Reading an archease minibinder, one variant at a time

The starting design is a 72-residue minibinder that lays four strands against archease from a candidate division NC10 bacterium. Every structure and every binding effect described here is a computational inference, not a laboratory observation.

Target sequence (archease): MTVEISATGDTLPEAFVRIALALFATAVDPDTVEDADVREVRAHGSGAPALLRAWLQECLYVHEVEGFTCRGIEMVVFDAAPGAGGEKMRLHAILAGEEIDPARHRVRPIRNVLTADLVHDPAGPGPVSVRATLDV

Starting binder sequence: MPEILSVWLFEYNGRFYALLRLRDPSGKIRVVVMPIPEEGIPEEILEQVRSNNSIILDAEQIREFRRRFFRR

Here is the predicted structure of the unmutated complex.
């Protein structure tokens, strides 16, 4: 079974923050999550779609393997540089939330991130939209 | 017209957002996060979000939300 997640932002980092919040909310109702702890995530990719996939895969790893759920995200680094094979992008984010507690959190498992794409040309004017499909 | 299954309104870094769980006419589930202008949020809901950082909307509040931010 699949679930589509999406978000818009005034900038690419804002869109990345918002779609990751949608990923975590697919798994755990965000109103049950306290801001008690943090996790750090770093990702890189050749271009924005590759970075988006890596970002969501790192978020999924933190959720599924480290048993962490998130209700707030701060993007500390989000940059791009020219490289030999094209644009190299990286990010560093702080996830705010808590360890999953089965007594307080109903968890809907996410098995994988299947797709991750930009919906609009990031070089164009206007808001940025991102989309992904989750295997649940 | 997608069916709105749930709406989580929350405040983050001084801005208001809605996390929406939607069902398309095809039956596909989507989860969307979008910014919501403060002036479009009923005052009673704003008070609850400010007090608790978020609120899950009930069925009547979802109908009002749809009327204000989506086509009827």
């Amino acid at each position: 079974m699949t679930v589509e997640i999406s978000a818009t932002g005034d900038t690419l980092p804002e869109a990345f923050v918002r779609i990751a919040l949608a990923l975590f909310a697919t798994a755990v109702d965000p109103d049950t999550v306290e801001d008690a702890d943090v996790r750090e995530v770093r990702a890189h990719g050749s271009g924005a779609p590759a970075l988006l996939r890596a970002w969501l895969q790192e978020c999924l790893y933190v959720h599924e393997v480290e048993g962490f759920t998130c209700r707030g995200i701060e993007m500390v680094v989000f940059d791009a540089a020219p490289g030999a094979g094209g644009e190299k992008m990286r990010l560093h984010a702080i996830l705010a939330g808590e360890e999953i507690d089965p007594a307080r959190h109903r968890v809907r498992p996410i098995r994988n991130v299947l797709t991750a794409d930009l919906v609009h040309d990031p070089a164009g004017p206007g808001p940025v939209s991102v989309r992904a499909t989750l295997d649940v | 017209m997608p069916e709105i299954l749930s709406v989580w309104l929350f405040e983050y870094n001084g801005r208001f957002y809605a996390l929406l769980r939607l069902r398309d006419p095809s039956g596909k589930i989507r989860v969307v996060v979008m910014p919501i202008p403060e002036e479009g949020i009923p005052e009673e809901i704003l008070e609850q979000v400010r007090s608790n950082n978020s609120i899950i909307l009930d069925a009547e509040q979802i109908r009002e939300f749809r009327r204000r931010f989506f086509r009827r």

Strand 3 of the binder sits beside a target strand. The backbones of binder Ile29, Val31 and Val33 hydrogen-bond with the backbones of target Glu4 and Ser6, and their side chains pack on target Val3, Ile5, Ala22 and Arg18. Binder Arg30 lies on target Glu4. On strands 1 and 2, Trp8 covers target Pro30 and Arg71, Phe10 meets Leu21, and Leu19 meets Ala25. The Tyr12 side chain hydrogen-bonds to the backbone of target Ile73, and Tyr17 both packs on and hydrogen-bonds to target Arg18. Binder Arg15 pairs with target Asp10 but lies near Arg18, another positive charge, while binder Arg21 lies near target Arg108. On strand 4, Ile56 rests on target Asp31. This design is the first reference.

1. Problem: What happens with Tyr12Arg + Arg30Val + Asn52Arg + Asn53Ser, which move a positive charge from strand 3 to strand 1 and alter two residues at the end of helix 1?
Solution: The variant is predicted to weaken binding greatly, so the reference stays. Tyr12 had bonded to the backbone of target Ile73 and Arg30 had packed on target Glu4; Asn52 and Asn53 had no steady contact. The model finds no dependable placement for the new side chains. One likely factor is that Val30 offers no charge to acidic Glu4.

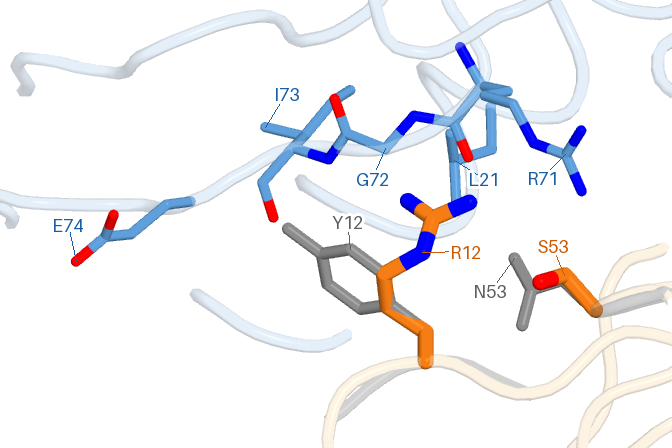
Tyr12Arg and Asn53Ser near target Leu21, Arg71, Gly72, Ile73 and Glu74, with old side chains gray, new ones orange and target residues blue. Here and below, any dashes link polar atoms that lie close in one sampled model; the text goes by what most predictions agree on, which may be fewer bonds.

2. Problem: Can strand 3 take two acids side by side, Lys28Glu + Ile29Glu?
Solution: The pair is expected to hurt binding badly, and the reference is kept. Ile29 had packed on target Val3 while its backbone bonded to Glu4; Lys28 had touched nothing steadily. The new pose is too uncertain to read. Added negative charge near target Glu4 may be unwelcome, though the two mutations cannot be separated.

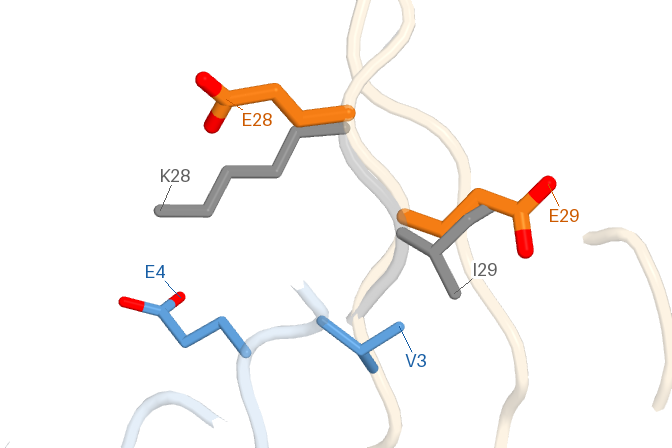
Lys28Glu and Ile29Glu beside target Val3 and Glu4.

3. Problem: Do gentler swaps, Tyr12Phe + Leu19Val + Lys28Arg + Val33Phe, fit the sheet any better?
Solution: The modelled interface deteriorates, and the reference holds. Tyr12 had bonded to the backbone of Ile73, Leu19 had packed on target Ala25, and Val33 had packed on target Arg18; Lys28 had no steady partner. The new contacts can't be trusted. Phe12 has no hydroxyl with which to replace the tyrosine's hydrogen bond, which may be part of the loss.

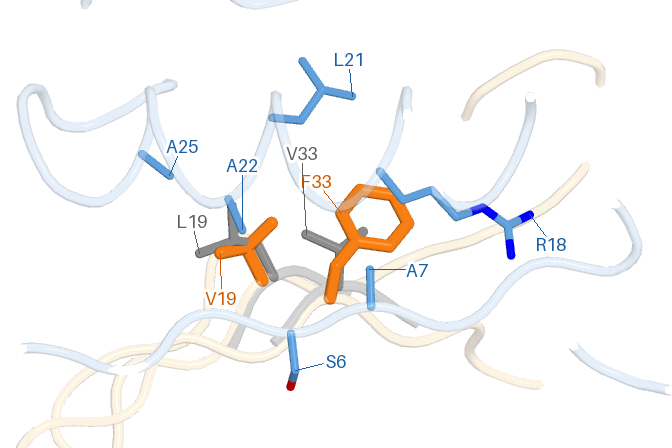
Leu19Val and Val33Phe near target Ser6, Ala7, Arg18, Leu21, Ala22 and Ala25.

4. Problem: At the edge of the interface, what do Trp8Tyr on strand 1 and Ile56Gln on strand 4 do together?
Solution: Trp8Tyr + Ile56Gln is predicted to weaken binding by a wide margin, leaving the reference in place. Trp8 had covered target Pro30 and Arg71, and Ile56 had rested on Asp31. No reliable new pose emerges, so the contacts do not say which replacement matters more.

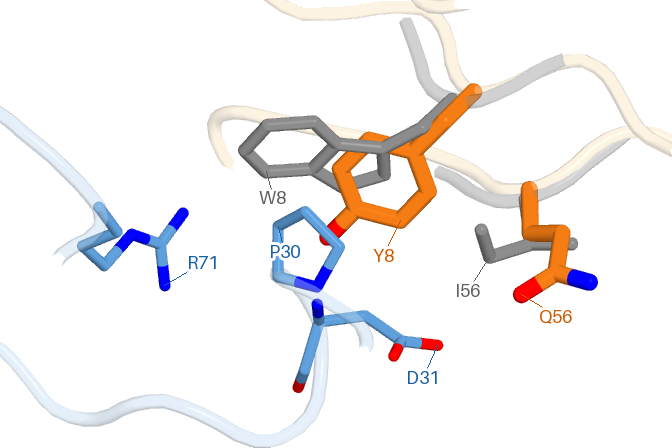
Trp8Tyr and Ile56Gln near target Pro30, Asp31 and Arg71.

5. Problem: Could a large aromatic replace a charge on strand 2, with a lysine trimmed on strand 3: Arg15Trp + Lys28Ala?
Solution: This variant is expected to hurt binding severely; the reference does not change. Arg15 had formed a salt bridge with target Asp10, despite sitting near like-charged Arg18. Lys28 had no steady contact. The new arrangement is unclear, but tryptophan carries no charge to pair with Asp10, a plausible cost.

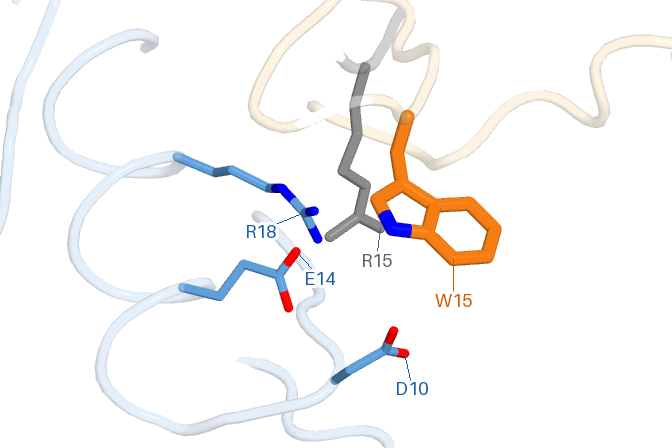
Arg15Trp near target Asp10, Glu14 and Arg18.

6. Problem: Does the same tryptophan fare differently with a polar neighbor, as in Arg15Trp + Lys28Asn?
Solution: It does not: binding is again predicted to weaken greatly, and the reference survives. The salt bridge from Arg15 to target Asp10 is once more at stake, while position 28 had no steady contact to lose. The pose remains unresolved. The shared Arg15Trp is a reasonable suspect, but neither variant tests it alone.

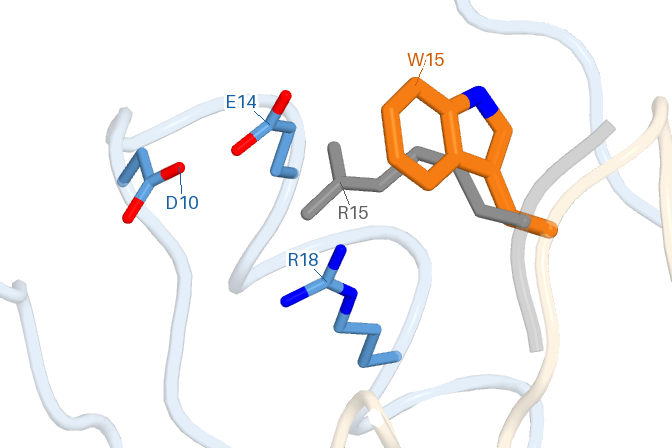
Arg15Trp, from the variant with Lys28Asn, near target Asp10, Glu14 and Arg18.

7. Problem: What if all four strands change at once, through Tyr12Arg + Leu19Tyr + Val33Thr + Ile56Phe?
Solution: The modelled interface deteriorates sharply, so the reference remains. Before, Tyr12 reached the backbone of Ile73, Leu19 packed on Ala25, Val33 packed on Arg18, and Ile56 packed on Asp31. None of the replacements settles convincingly. Arg12 may be repelled by the target's nearby arginines, but four mutations share this result.

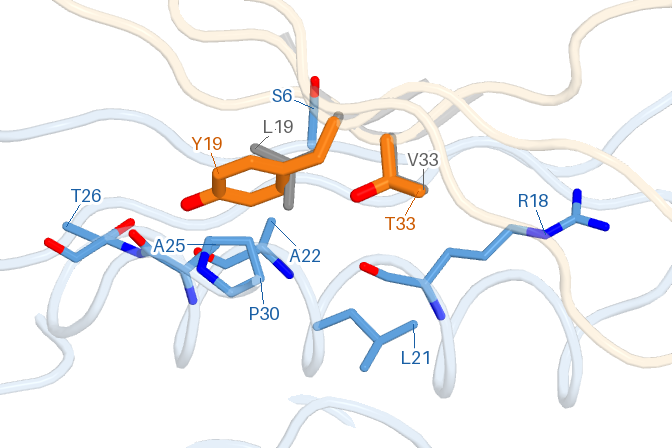
Leu19Tyr and Val33Thr near target Ser6, Arg18, Leu21, Ala22, Ala25, Thr26 and Pro30.

8. Problem: Would a greasier strand 3, Lys28Ala + Arg30Ile + Val31Ile + Val33Ile, grip more firmly?
Solution: It is expected to hurt binding greatly, and the reference carries on. Val31 had packed on target Ile5 and Ala22, Val33 on Arg18, and Arg30 on Glu4; Lys28 had lacked a steady contact. The model has no firm view of the new side chains. Losing the positive charge beside Glu4 may contribute.

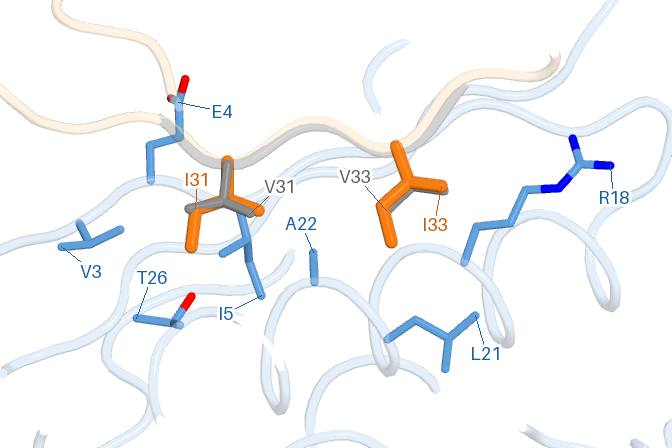
Val31Ile and Val33Ile near target Val3, Glu4, Ile5, Arg18, Leu21, Ala22 and Thr26.

9. Problem: Is a smaller aromatic enough at position 8, with a helix residue also shortened: Trp8Phe + Ile45Val?
Solution: The pair is predicted to weaken binding greatly, so neither mutation is kept. Trp8 had packed on target Pro30 and Arg71, whereas Ile45 had no steady target contact. With no trustworthy pose, the contacts leave the size of the drop unexplained.

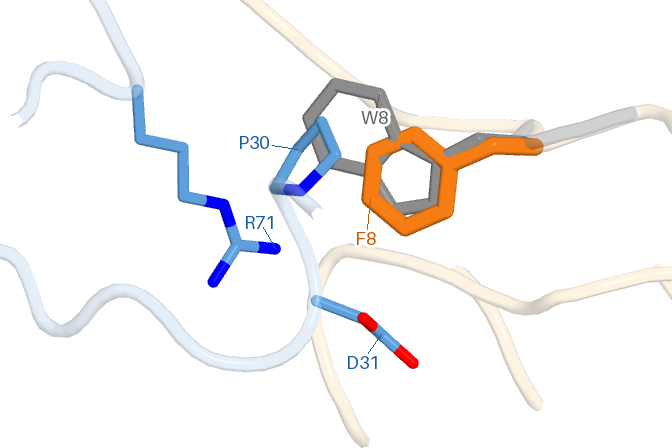
Trp8Phe near target Pro30, Asp31 and Arg71.

10. Problem: How does the site respond to Arg30Met + Ile56Glu, which removes a positive charge from strand 3 and adds a negative one to strand 4?
Solution: The modelled interface deteriorates, plainly rather than drastically, and the reference stands. Arg30 had packed on target Glu4 and Ile56 on target Asp31. The new positions are uncertain. Both changes make the charge match with those acids poorer, which probably counts against the variant.

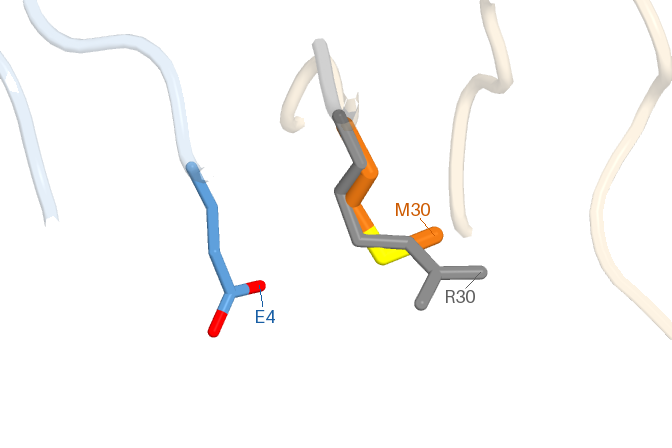
Arg30Met beside target Glu4.

11. Problem: What does phenylalanine at position 8 do when strand 1 also gains a glycine, in Ser6Gly + Trp8Phe?
Solution: Binding is predicted to weaken greatly; the reference is untouched. Trp8 had lain on target Pro30 and Arg71, while Ser6 had made no steady contact. The model cannot place the pair securely, and the contacts do not divide the blame.

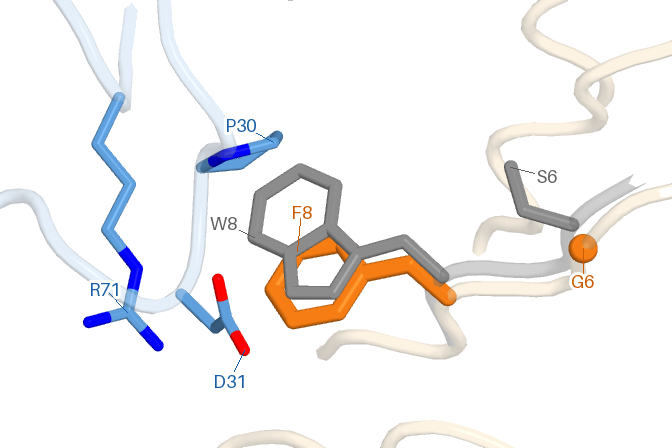
Ser6Gly and Trp8Phe near target Pro30, Asp31 and Arg71.

12. Problem: Can two acids, one on strand 1 and one on strand 3, suit this surface: Tyr12Glu + Ile29Glu?
Solution: The variant is predicted to strengthen binding by a large margin and becomes the new reference. Glu12 gives up the bond to the backbone of Ile73 and forms a salt bridge with target Arg18. Glu29 loses the packing on Val3 but keeps its backbone bonds to Glu4, and the backbone of Val33 now also bonds to target Thr8. Opposite charges at Glu12 and Arg18 likely help, though the mutations came together.

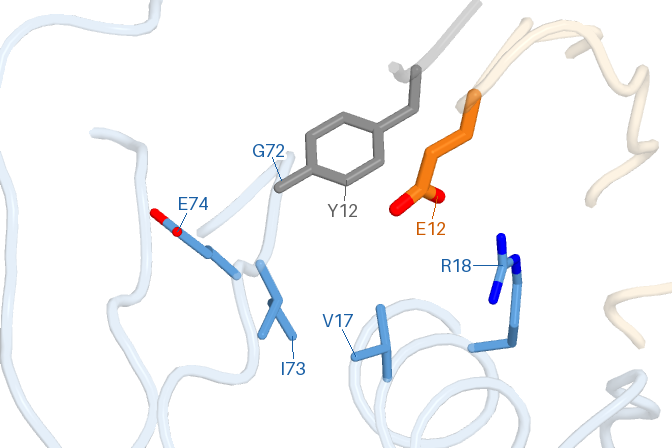
Tyr12Glu near target Val17, Arg18, Gly72, Ile73 and Glu74.

13. Problem: Starting from that reference, can hydrophobic side chains take over, in Arg15Phe + Tyr17Leu + Glu29Ala + Val33Phe?
Solution: This is expected to hurt binding greatly, so the reference stays. Phe15 loses the salt bridge to target Asp10, and Leu17 keeps only a faint touch on Arg18 where Tyr17 had packed and hydrogen-bonded. Ala29 packs on Val3; Phe33 keeps its backbone bonds and packs on Arg18 and Leu21. Elsewhere Glu12 loses its salt bridge with Arg18. New salt bridges from Arg21 to Asp29 and Arg30 to Glu4 evidently don't compensate for the lost charge pairs.

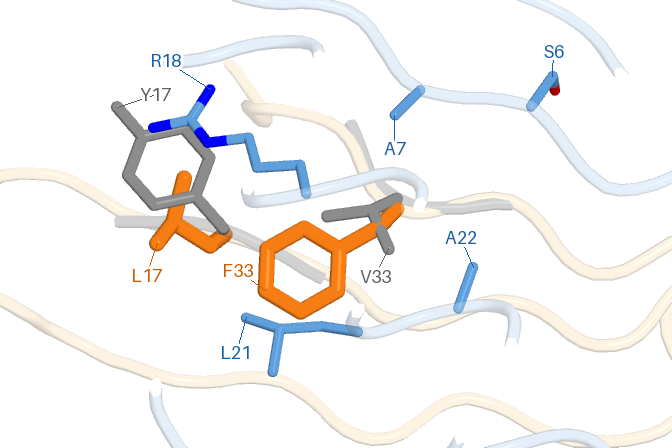
Tyr17Leu and Val33Phe near target Ser6, Ala7, Arg18, Leu21 and Ala22.

14. Problem: What follows from Arg30Lys + Ile56Met, one charge-preserving swap and one between hydrophobic residues?
Solution: The modelled interface improves, and both mutations are carried forward. Lys30 still packs on target Glu4 and now forms a salt bridge with it; Met56 still rests on Asp31. Trp8 also packs on and hydrogen-bonds to Asp31, and Glu29 packs on Val3. Keeping a positive charge opposite Glu4 probably helps, but the shares are unknown.

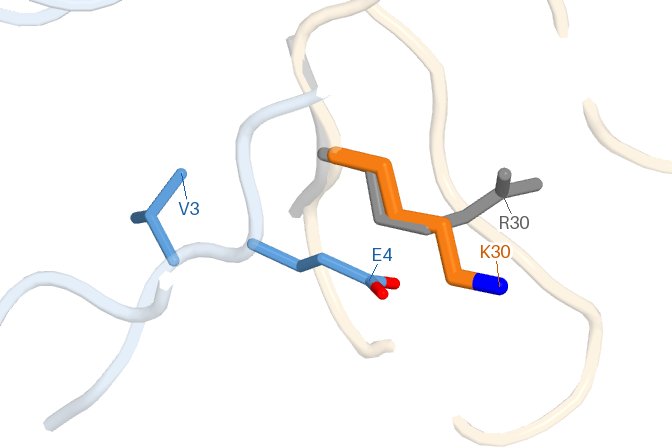
Arg30Lys near target Val3 and Glu4.

15. Problem: What if the aromatic bulk shifts from strand 1 to strand 2, through Trp8Phe + Arg21Trp?
Solution: The pair is predicted to weaken binding, and the reference is retained. Phe8 still packs on target Pro30 and Asp31 but loses tryptophan's hydrogen bond to Asp31. Trp21 packs on Thr26, giving up Arg21's bond to the backbone of Ala25 and its closeness to like-charged Arg108. Glu29 also loses its packing on Val3 and its salt bridge with Arg108. These lost polar contacts may outweigh the new packing.

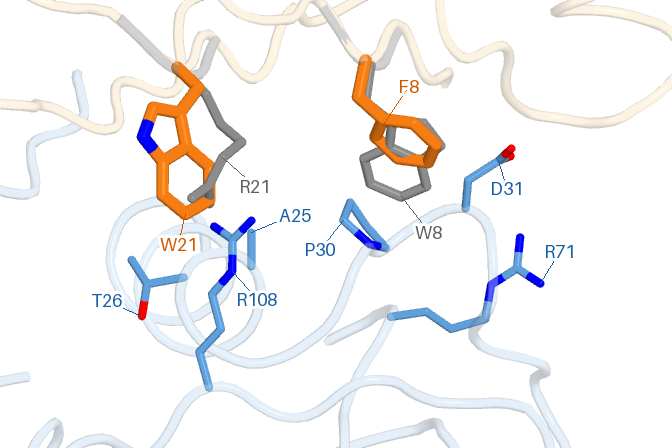
Trp8Phe and Arg21Trp near target Ala25, Thr26, Pro30, Asp31, Arg71 and Arg108.

16. Problem: Do those two mutations behave differently in wider company, as Trp8Phe + Tyr17Val + Arg21Trp + Ser51Lys?
Solution: Here the set is predicted to strengthen binding, and it becomes the reference. Phe8 again packs on Pro30 and Asp31 without the hydrogen bond, and Glu29's contacts with Val3 and Arg108 are again lost. But Trp21 now packs on both Thr26 and Arg108, Glu12 packs on Arg18, and Arg15 adds a salt bridge with target Glu14. Val17 packs on Arg18 without Tyr17's hydrogen bond, and Lys51, like Ser51, has no steady contact. The extra contacts may explain the gain, but Tyr17Val and Ser51Lys are not separated.

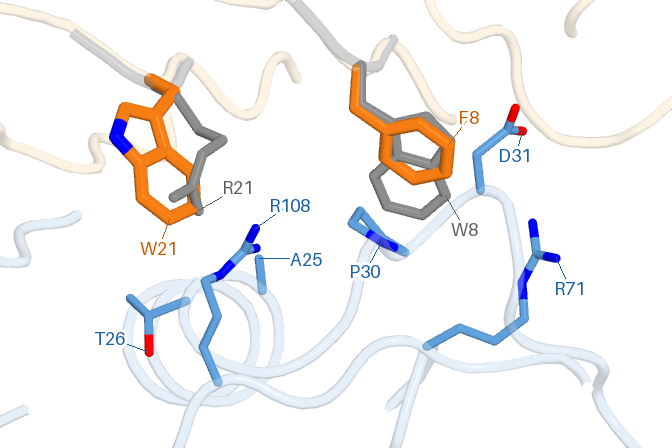
Trp8Phe and Arg21Trp, from the four-mutation variant, near target Ala25, Thr26, Pro30, Asp31, Arg71 and Arg108.

17. Problem: Will the end of strand 3 accept a polar side chain and a large aromatic, Val33Gln + Pro35Tyr?
Solution: The variant is expected to hurt binding greatly, and the reference is kept. Val33 had packed on target Arg18 and Ala22, with backbone bonds to Ser6 and Thr8; Pro35 had only grazed Thr8 and Arg18. The new pose is not dependable. Polar glutamine may suit the Ala22 contact less well than valine.

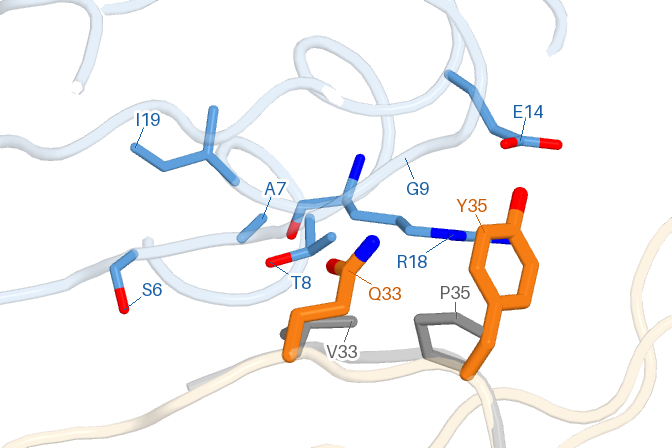
Val33Gln and Pro35Tyr near target Ser6, Ala7, Thr8, Gly9, Glu14, Arg18 and Ile19.

18. Problem: Can the charged residues of strands 1 and 2 be neutralized, in Phe8Leu + Glu12Met + Arg15Tyr + Met56Ile?
Solution: Binding is predicted to weaken greatly, so the reference persists. Glu12 had a salt bridge with target Arg18, and Arg15 had them with Asp10 and Glu14. Phe8 had packed on Pro30 and Asp31, and Met56 on Asp31. The replacements have no clear placement, but neither Met12 nor Tyr15 can restore those charge pairs, a likely part of the loss.

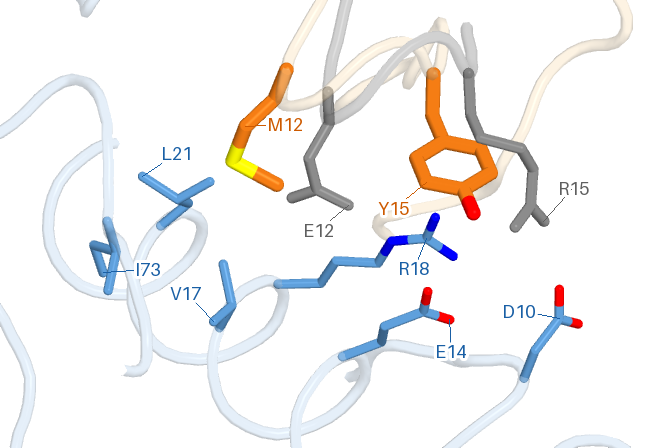
Glu12Met and Arg15Tyr near target Asp10, Glu14, Val17, Arg18, Leu21 and Ile73.

19. Problem: How do Phe8Val + Lys30His + Val33His + Pro35Glu, spread over strands 1 and 3, affect the fit?
Solution: The modelled interface deteriorates severely, and the reference is unchanged. Phe8 had packed on Pro30 and Asp31, Lys30 on Glu4, and Val33 on Arg18 and Ala22; Pro35 had made only slight contact. No new contact can be read with confidence. Swapping hydrophobic Val33 for a more polar histidine is one plausible cost among four mutations.

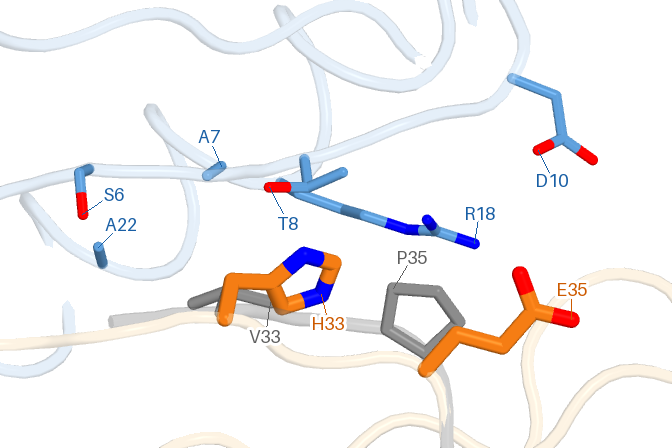
Val33His and Pro35Glu near target Ser6, Ala7, Thr8, Asp10, Arg18 and Ala22.

The best design overall is the variant from trial 16, predicted to bind far more strongly than the starting design.

Final binder sequence: MPEILSVFLFEENGRFVALLWLRDPSGKEKVVVMPIPEEGIPEEILEQVRKNNSIMLDAEQIREFRRRFFRR

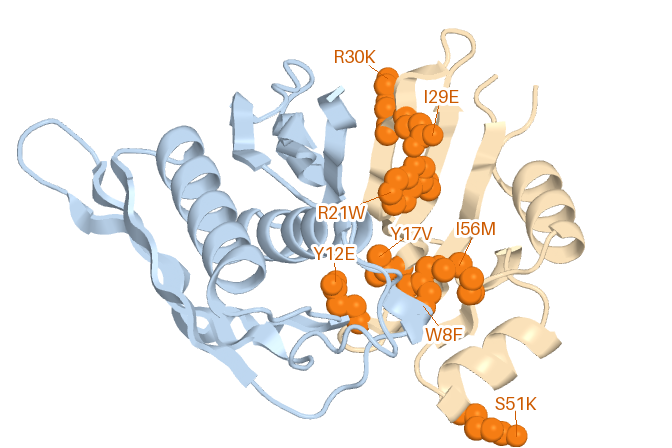
The whole final complex, with the target pale blue, the binder pale orange and the side chains that differ from the start shown as orange spheres.

What does this target want from a binder? The predictions favor charges matched to its own. Position 12 does best with an acid facing target Arg18; arginine, phenylalanine and methionine there all appeared in losing sets. Position 15 favors arginine, near Asp10 and Glu14, and every aromatic tried there came with a loss. Position 30 favors lysine or arginine against Glu4, over valine, isoleucine, methionine or histidine.

Between those charges, the predictions favor modest hydrophobic side chains. Val33 belongs beside Arg18 and Ala22, and no substitute tried there accompanied a gain. Val31, Leu19 and the never-altered Phe10 fill the surface around Ala22, Ala25 and Leu21. Met56 suits the spot by Asp31, while polar or acidic replacements there came with losses.

Other positions depend on context. Phe8 and Trp21 lost as a pair, yet belong to the best design alongside Val17 and Lys51. Glu29 appeared in both a losing and a winning pair. The predictions advise against stripping charge from positions 12, 15 or 30, or putting polar side chains at 33. Since mutations always arrived in groups, each of these lessons is a lead to test singly, not a settled rule.